# Fitting a minibinder to a helix and loop of cytidine deaminase

A tyrosine on the first helix of this bacterial cytidine deaminase offers a binder a broad aromatic face and a hydroxyl group. The starting design, a 65-residue minibinder, surrounds that ring and reaches across to a neighboring loop.

Target sequence: MTSNELLYEARTLVSRSYSPYSHFRVAAILEDADGNIYGGVNVENSSYGMTMCAERSAVFAAVAAGARTFSRMVIYSPDGPPVPCGACRQVLWEFCDSDFVITVASDGVPARDFRLGDLLPEAFQL

Starting binder: NLKELYEAILAYLFELLAQTDDPDEFREIDYEAMDLTDEYYEEFGDESYYKVASDSFDAFVERNQ

A model of the two together, with the target as the first chain:
């Protein structure tokens, strides 16, 4: 699927976000090598360290469904461009390589593509 | 000129989206509108149609509740 096709799916999913503390709704759509898609939303907790991001939720759903090889991810928020955190990058790194594309989208602005390898800490690249 | 041509097509596509209630038809037209919005941004550096697109999607969700 194209990134705009995955974005459409993310936009339909994001209303299911559980974000009562930050009010920052995020959905992620992950595509496997066979073209199947898996969705996730952020699920917040009053103990903020227990909050689960949309990206990890999508990976967990895909793995539970038997998928191990992924081609791309779209991350969408209507509340401003979502930035993949280090924990989400590490979970993606377990299954993906440096060329894995993450598209970050929000309302009213163009989407941005990032390669997983470009999101690595500078300490690993020096 | 070329920019005005893109704008005429985008206006047409977003008018079609405003008149479309069928979810499958909306989705297919939305793909085309988003692709052209990306082309318009790439060609002219103008991101204004991304807000039109997000408003179009939000309006569709609202009328289909």
């Amino acid at each position: 699927m194209t990134s705009n096709e995955l974005l459409y799916e993310a936009r339909t999913l994001v209303s299911r976000s559980y974000s009562p503390y930050s009010h920052f709704r995020v959905a992620a759509i992950l595509e496997d090598a066979d073209g199947n898609i898996y969705g996730g939303v952020n699920v917040e907790n009053s103990s903020y360290g227990m909050t689960m991001c949309a990206e990890r939720s999508a990976v967990f759903a895909a793995v539970a469904a038997g998928a191990r090889t992924f081609s791309r991810m779209v991350i969408y928020s209507p509340d401003g461009p979502p930035v993949p955190c280090g924990a989400c990058r590490q979970v993606l790194w377990e299954f993906c390589d440096s060329d894995f594309v993450i598209t970050v989208a929000s309302d009213g602005v163009p989407a941005r593509d990032f390669r997983l390898g470009d999101l690595l800490p500078e300490a690993f690249q020096l | 000129n070329l920019k005005e041509l893109y704008e005429a097509i985008l206006a047409y596509l977003f008018e079609l989206l405003a008149q479309t209630d069928d979810p499958d038809e909306f989705r297919e037209i939305d793909y085309e509108a988003m692709d052209l919005t990306d082309e318009y941004y790439e060609e002219f550096g103008d991101e204004s149609y991304y807000k039109v697109a997000s408003d179009s999607f939000d309006a569709f969700v609202e009328r289909n509740q």

The tyrosine is the target's Y8, and its helix also presents N4, E5, E9, R11 and T12. The loop contributes D107, G108, V109 and P110. The binder's helix 2 lies mostly along the target helix, while its helix 3 spans both features.

All structures here are computed, and the effects on binding are estimates that no experiment has checked. Each round mutates the binder's best version so far, the incumbent, and is compared with it.

## Between the target's helix and loop

Round 1 tries R27I in helix 2 and E47M in helix 3, and the predicted effect is strongly negative. Binder R27 lay against target Y8, and E47 against target P110. The variant cannot be placed reliably, so its new contacts are unknown. Both mutations remove a charge, and branched isoleucine also lacks arginine's reach.

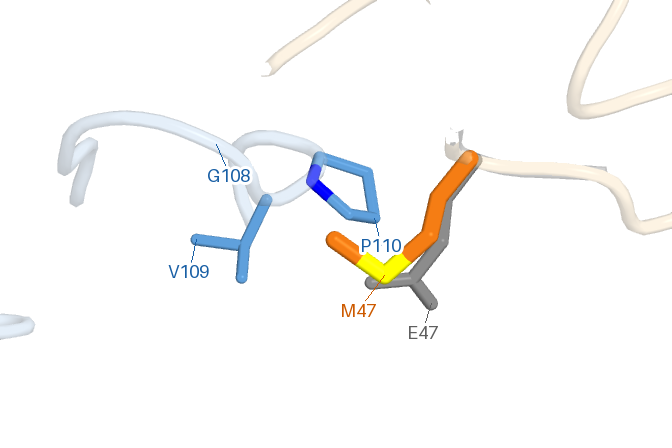
E47M overlaid on the earlier pose near G108, V109 and P110, with the old side chain gray, the new one orange and target residues blue. The close-ups each come from a single predicted structure, whose polar contacts are dashed; the description keeps to bonds found in a majority of the models.

Round 2 pairs S54R with F57V, both in helix 3, and is predicted to diminish binding sharply. S54 sat against target D107, while F57 covered target Y8, R11 and T12. No dependable pose emerges. Arginine could in principle pair with D107, but it may be too bulky here, and valine offers much less surface than phenylalanine.

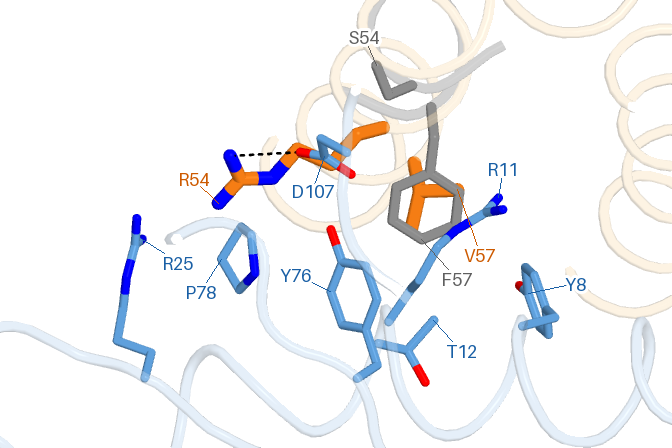
S54R and F57V with target residues including Y8, R11, T12 and D107.

In round 3, E47L with F57V is predicted to be very damaging, and the binding geometry is again unresolved. Leucine seems a reasonable neighbor for target P110, but the binder also gives up its ring against the target helix. F57V is common to this round and the previous one, which makes it a suspect without isolating it.

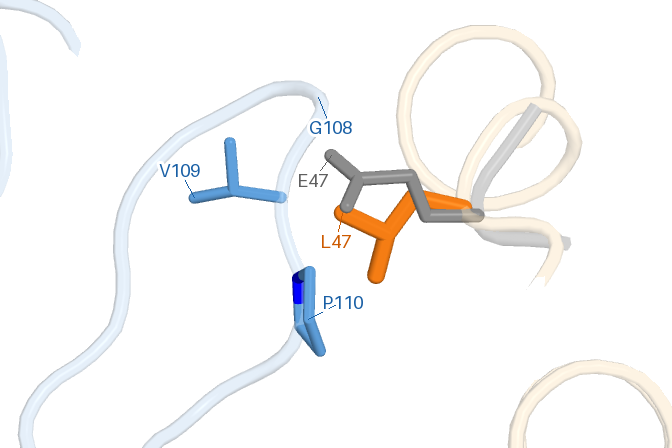
E47L superimposed on the earlier pose beside target G108, V109 and P110.

Round 4 combines Y31E in helix 2 with Y50F and K51Y in helix 3, for a large negative predicted effect. Y31 rested on target E5 and Y8, Y50 lay along G108 to P110, and K51 only grazed G108. The variant's position is uncertain, though a glutamate near target E5 could plausibly trade aromatic packing for repulsion.

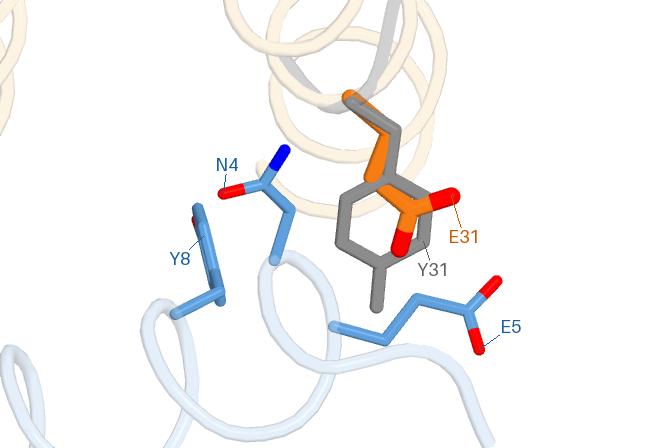
Y31E laid over the earlier pose near target N4, E5 and Y8.

M34Q and S54D, in round 5, are predicted to diminish binding greatly. M34 on helix 2 leaned against target N4, and S54 against target D107. With no trustworthy pose, I can only infer that adding an acid beside D107, already close to binder D58, is unfavorable.

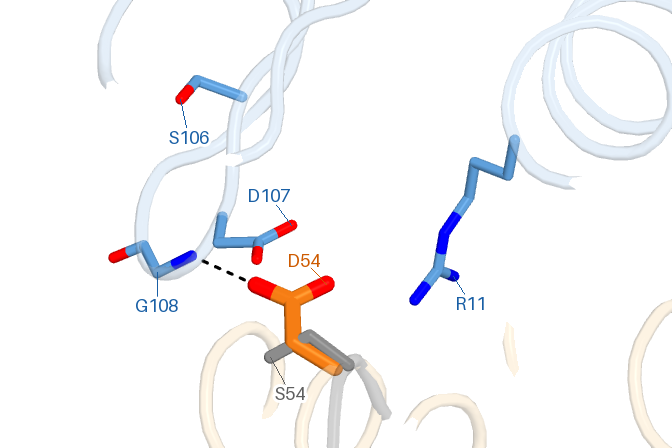
S54D with target R11, S106, D107 and G108.

Round 6 changes helix 3 with E47K, Y50R and F57M, and the predicted effect is heavily negative. The original residues covered the target's G108 to P110 stretch and the patch around Y8. Replacing the rings with flexible chains may sacrifice that fit, but the model gives no firm placement to check.

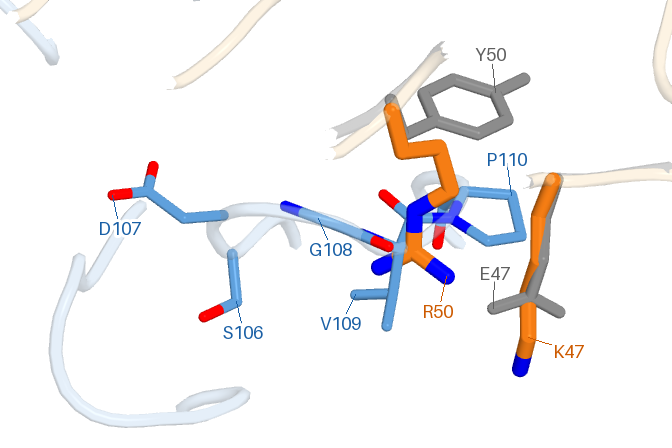
Y50R and E47K overlaid on the earlier pose along target S106 to P110.

Round 7 brings E47L with F57Y, a pair predicted to be severely damaging. Tyrosine preserves the ring that met target Y8, R11 and T12, yet no convincing complex forms. Its hydroxyl may fit poorly, or leucine beside target P110 may be responsible.

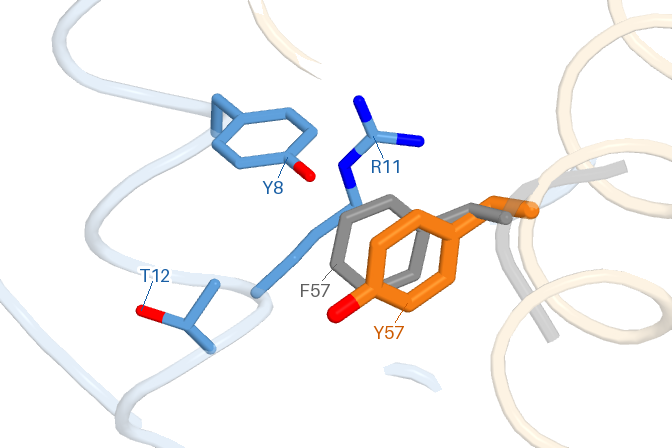
F57Y among target Y8, R11 and T12.

For round 8, Y41M and S54P are predicted to diminish binding substantially. Y41 on helix 2 supplied a ring against target P110, and S54 adjoined D107. The new pose is undetermined. Proline lacks the backbone NH that a helix relies on, so it could distort helix 3. The starting design remains the incumbent.

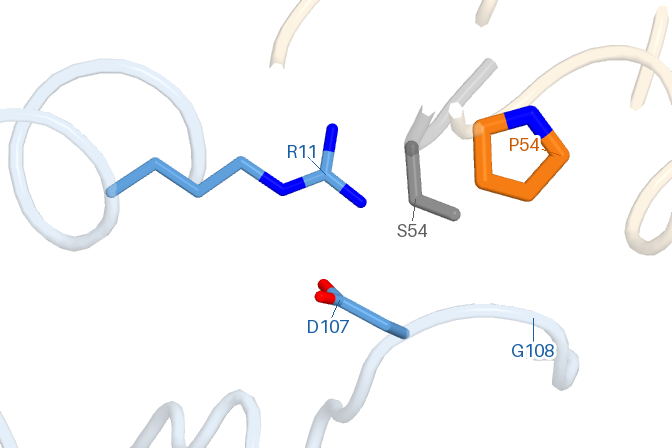
S54P superimposed on the earlier pose near target R11, D107 and G108.

## Helix 2 along the target helix

Round 9 makes P23E and D30N in helix 2, and the predicted effect is positive. Position 23 only brushes target Y8 before and after, and N30 lies against Y8 as D30 did. Elsewhere, binder R27 gains a salt bridge to target E9, while F57 loses contact with T12. Neutralizing D30 may free R27 to pair with the target, although removing the proline could also matter. Both mutations carry forward.

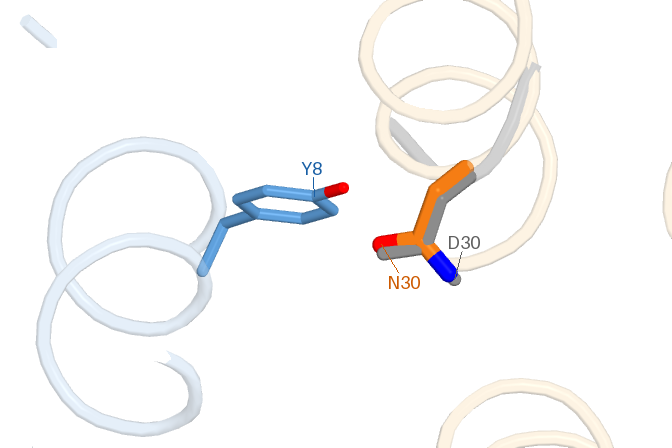
D30N beside target Y8.

Round 10, with R27K, M34G and D38Y in helix 2, is predicted to be highly damaging. R27 touched target Y8 and paired with E9, M34 contacted N4, and D38 hydrogen-bonded to N4. The variant has no reliable placement. Lysine keeps the charge, but glycine removes packing and tends to destabilize helices, and tyrosine is a bulky substitute for a short acceptor.

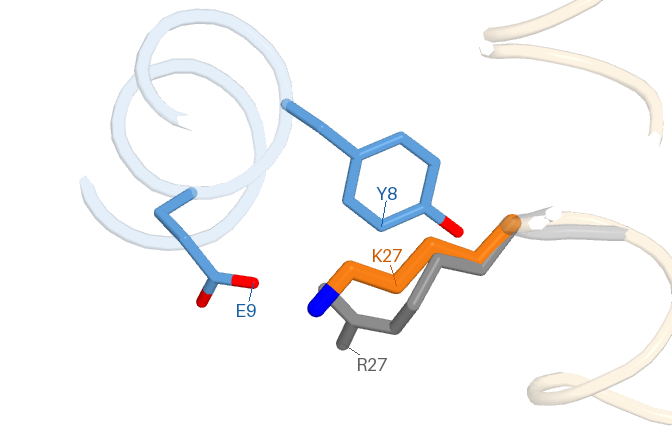
R27K laid over the earlier pose near target Y8 and E9.

## The asparagine end and the loop face

In round 11, D35N and E47R are predicted to diminish binding markedly. D35 on helix 2 hydrogen-bonded to target N4, and E47 met P110. Asparagine is a weaker acceptor than aspartate, and arginine reverses the charge by the loop. Either could matter, but the pose is too uncertain to tell.

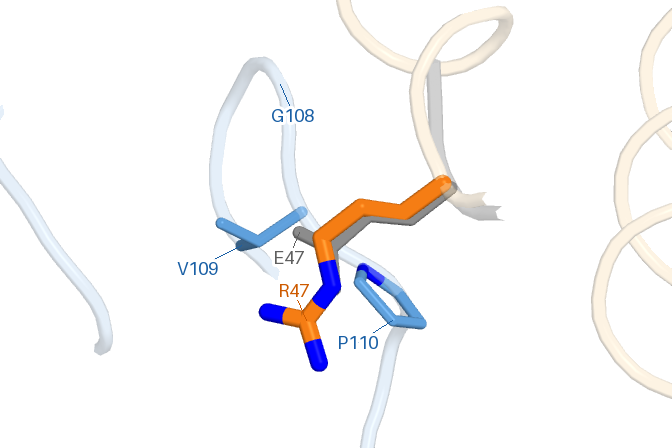
E47R next to target G108, V109 and P110.

Round 12 tests S54G with F57Q, and the predicted effect is steeply negative. In the incumbent, S54 touches target D107 and its backbone hydrogen-bonds to R11, while F57 rests on Y8 and R11. No credible pose remains. Glycine may loosen helix 3, and glutamine lacks the ring's flat nonpolar face.

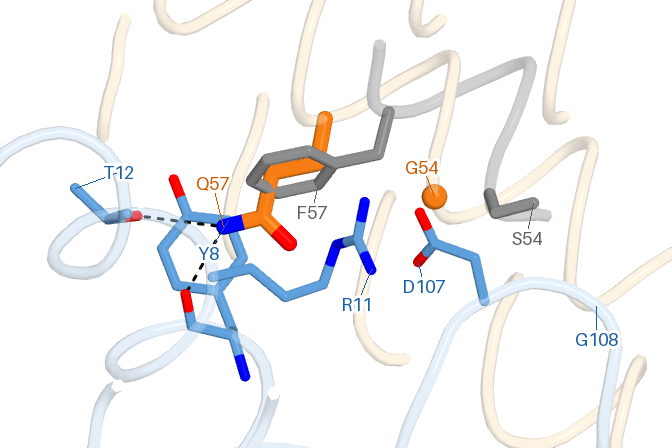
F57Q and S54G with target Y8, R11, T12, D107 and G108.

N30I, Y50W and S54N make up round 13, which is predicted to be very damaging. N30 adjoined target Y8, Y50 covered G108 to P110, and S54 contacted R11 and D107. The larger residues at 50 and 54 might crowd the loop, though the complex is too poorly defined to show it.

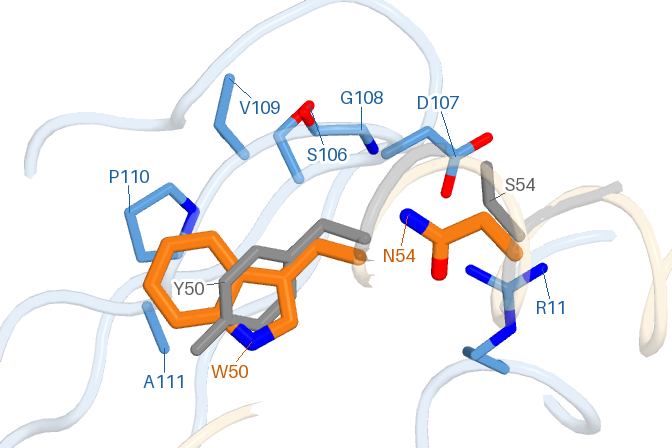
Y50W and S54N overlaid on the earlier pose near target R11 and S106 to A111.

Round 14 introduces F26Y in helix 2 with E47I and Y50I in helix 3, and is predicted to diminish binding considerably. Y26 still meets target Y8, I47 meets P110, and I50 spans G108 to P110. Binder S54 even gains a hydrogen bond to the G108 backbone. These contacts do not explain the drop, though isoleucine may cover the loop less fully than tyrosine.

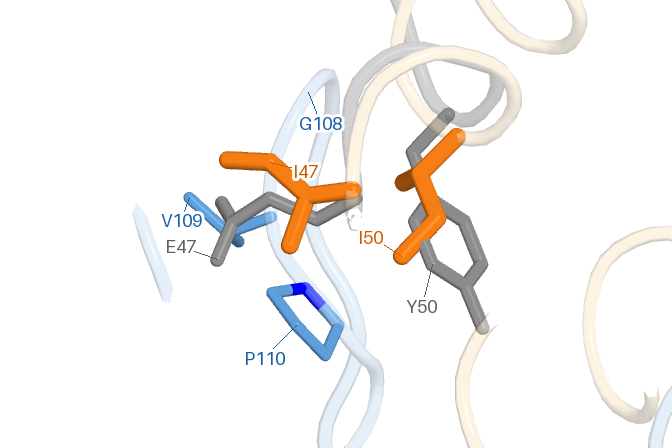
Y50I and E47I against target G108, V109 and P110.

For N30H, D38E and Y50Q in round 15, the predicted effect is strongly negative. The old residues met target Y8, N4 and the loop, respectively, and the new ones cannot be located with confidence. Glutamate may overshoot the hydrogen bond to N4, while glutamine removes the ring over the loop. The round 9 design stays the incumbent.

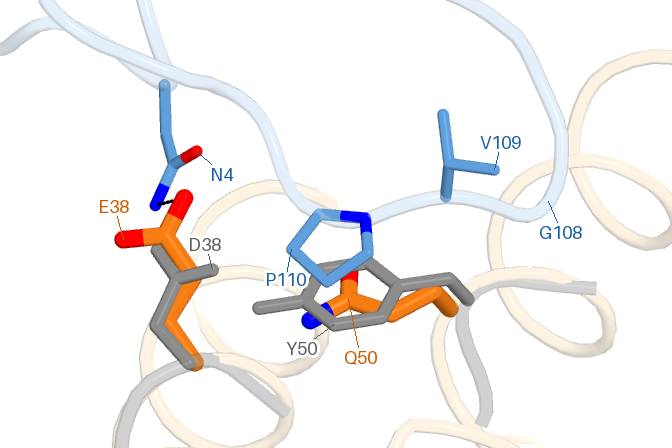
Y50Q and D38E with target N4, G108, V109 and P110.

## Around target Y8 and D107

Round 16 combines F26H, E47I and K51R, and is predicted to boost binding. H26 keeps a ring against target Y8 and adds a hydrogen bond to it. I47 gives target P110 a nonpolar neighbor, and R51 lies against D107 and G108, where lysine only skimmed G108. Binder S54 gains a hydrogen bond to the G108 backbone, and F57 regains T12.

E47I and that S54 bond also appeared in round 14, so they do not guarantee a gain. Keeping Y50 while adding H26 and R51 probably makes the difference. All three mutations enter the incumbent.

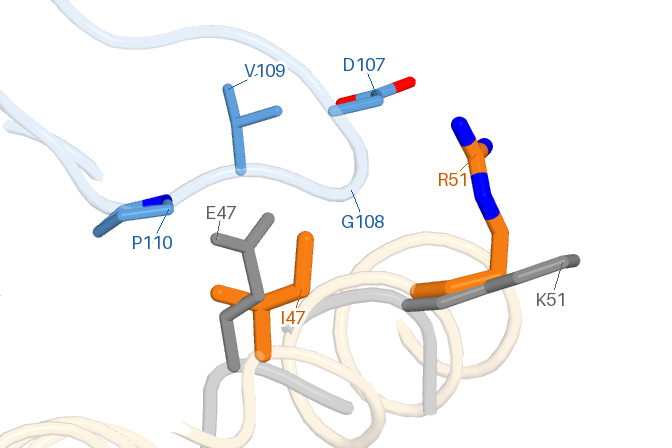
E47I and K51R along target D107 to P110.

Round 17 applies N30Y and Y31W in helix 2 with D58N in helix 3, a set predicted to be advantageous. Y30 keeps the contact with target Y8, now with an aromatic side chain. W31 retains target E5 and Y8 but lacks the N4 contact that Y31 had by this stage. N58 hydrogen-bonds to target D107, where D58 brought like charges together. Relieving that repulsion is a plausible cause, though the larger rings may contribute. All three are kept.

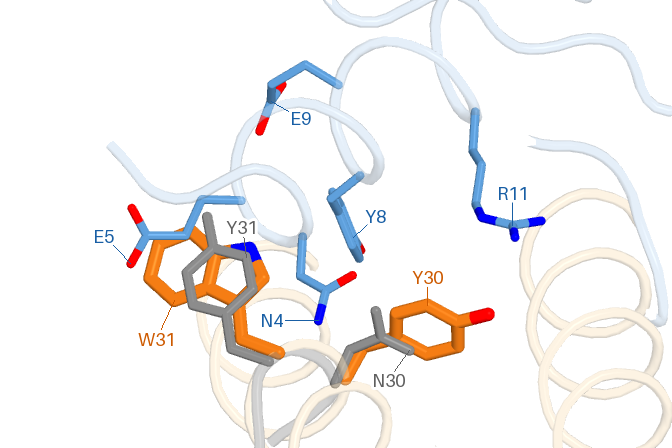
Y31W and N30Y with target N4, E5, Y8, E9 and R11.

## The assembled interface

The round 17 design is the best overall, with a confidently modeled interface and a large predicted advantage over the start. It carries P23E, F26H, D30Y, Y31W, E47I, K51R and D58N.

Final binder: NLKELYEAILAYLFELLAQTDDEDEHREIYWEAMDLTDEYYEEFGDISYYRVASDSFNAFVERNQ

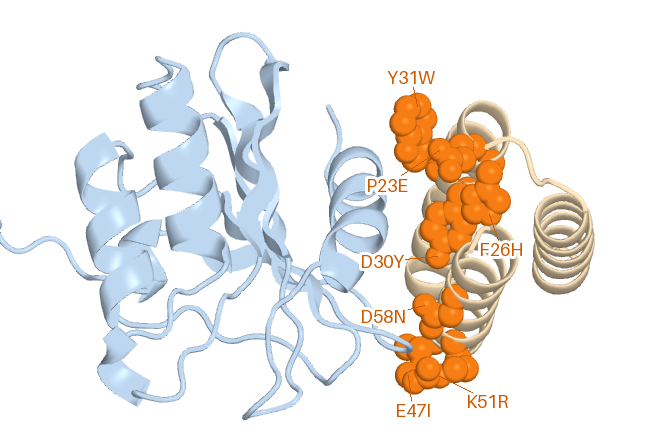
The whole final complex, with the target pale blue, the binder pale orange and side chains that differ from the start as orange spheres.

Every round changed several residues, so these preferences are inferences from combinations. Around target Y8, the predictions favor rings: binder H26, which also hydrogen-bonds, along with Y30, W31 and F57. They favor keeping R27 within reach of target E9, and retaining M34 and the short acceptors D35 and D38 at target N4.

At the target loop, they favor Y41 and Y50 with nonpolar I47 around P110, arginine at 51, a small serine at 54, and neutral asparagine at 58 facing D107. They argue against acids near target E5 or D107, and against glycine or proline within the contact helices. Binder Y50, S54 and F57 look especially worth preserving, since every variant that replaced one was predicted to bind far worse.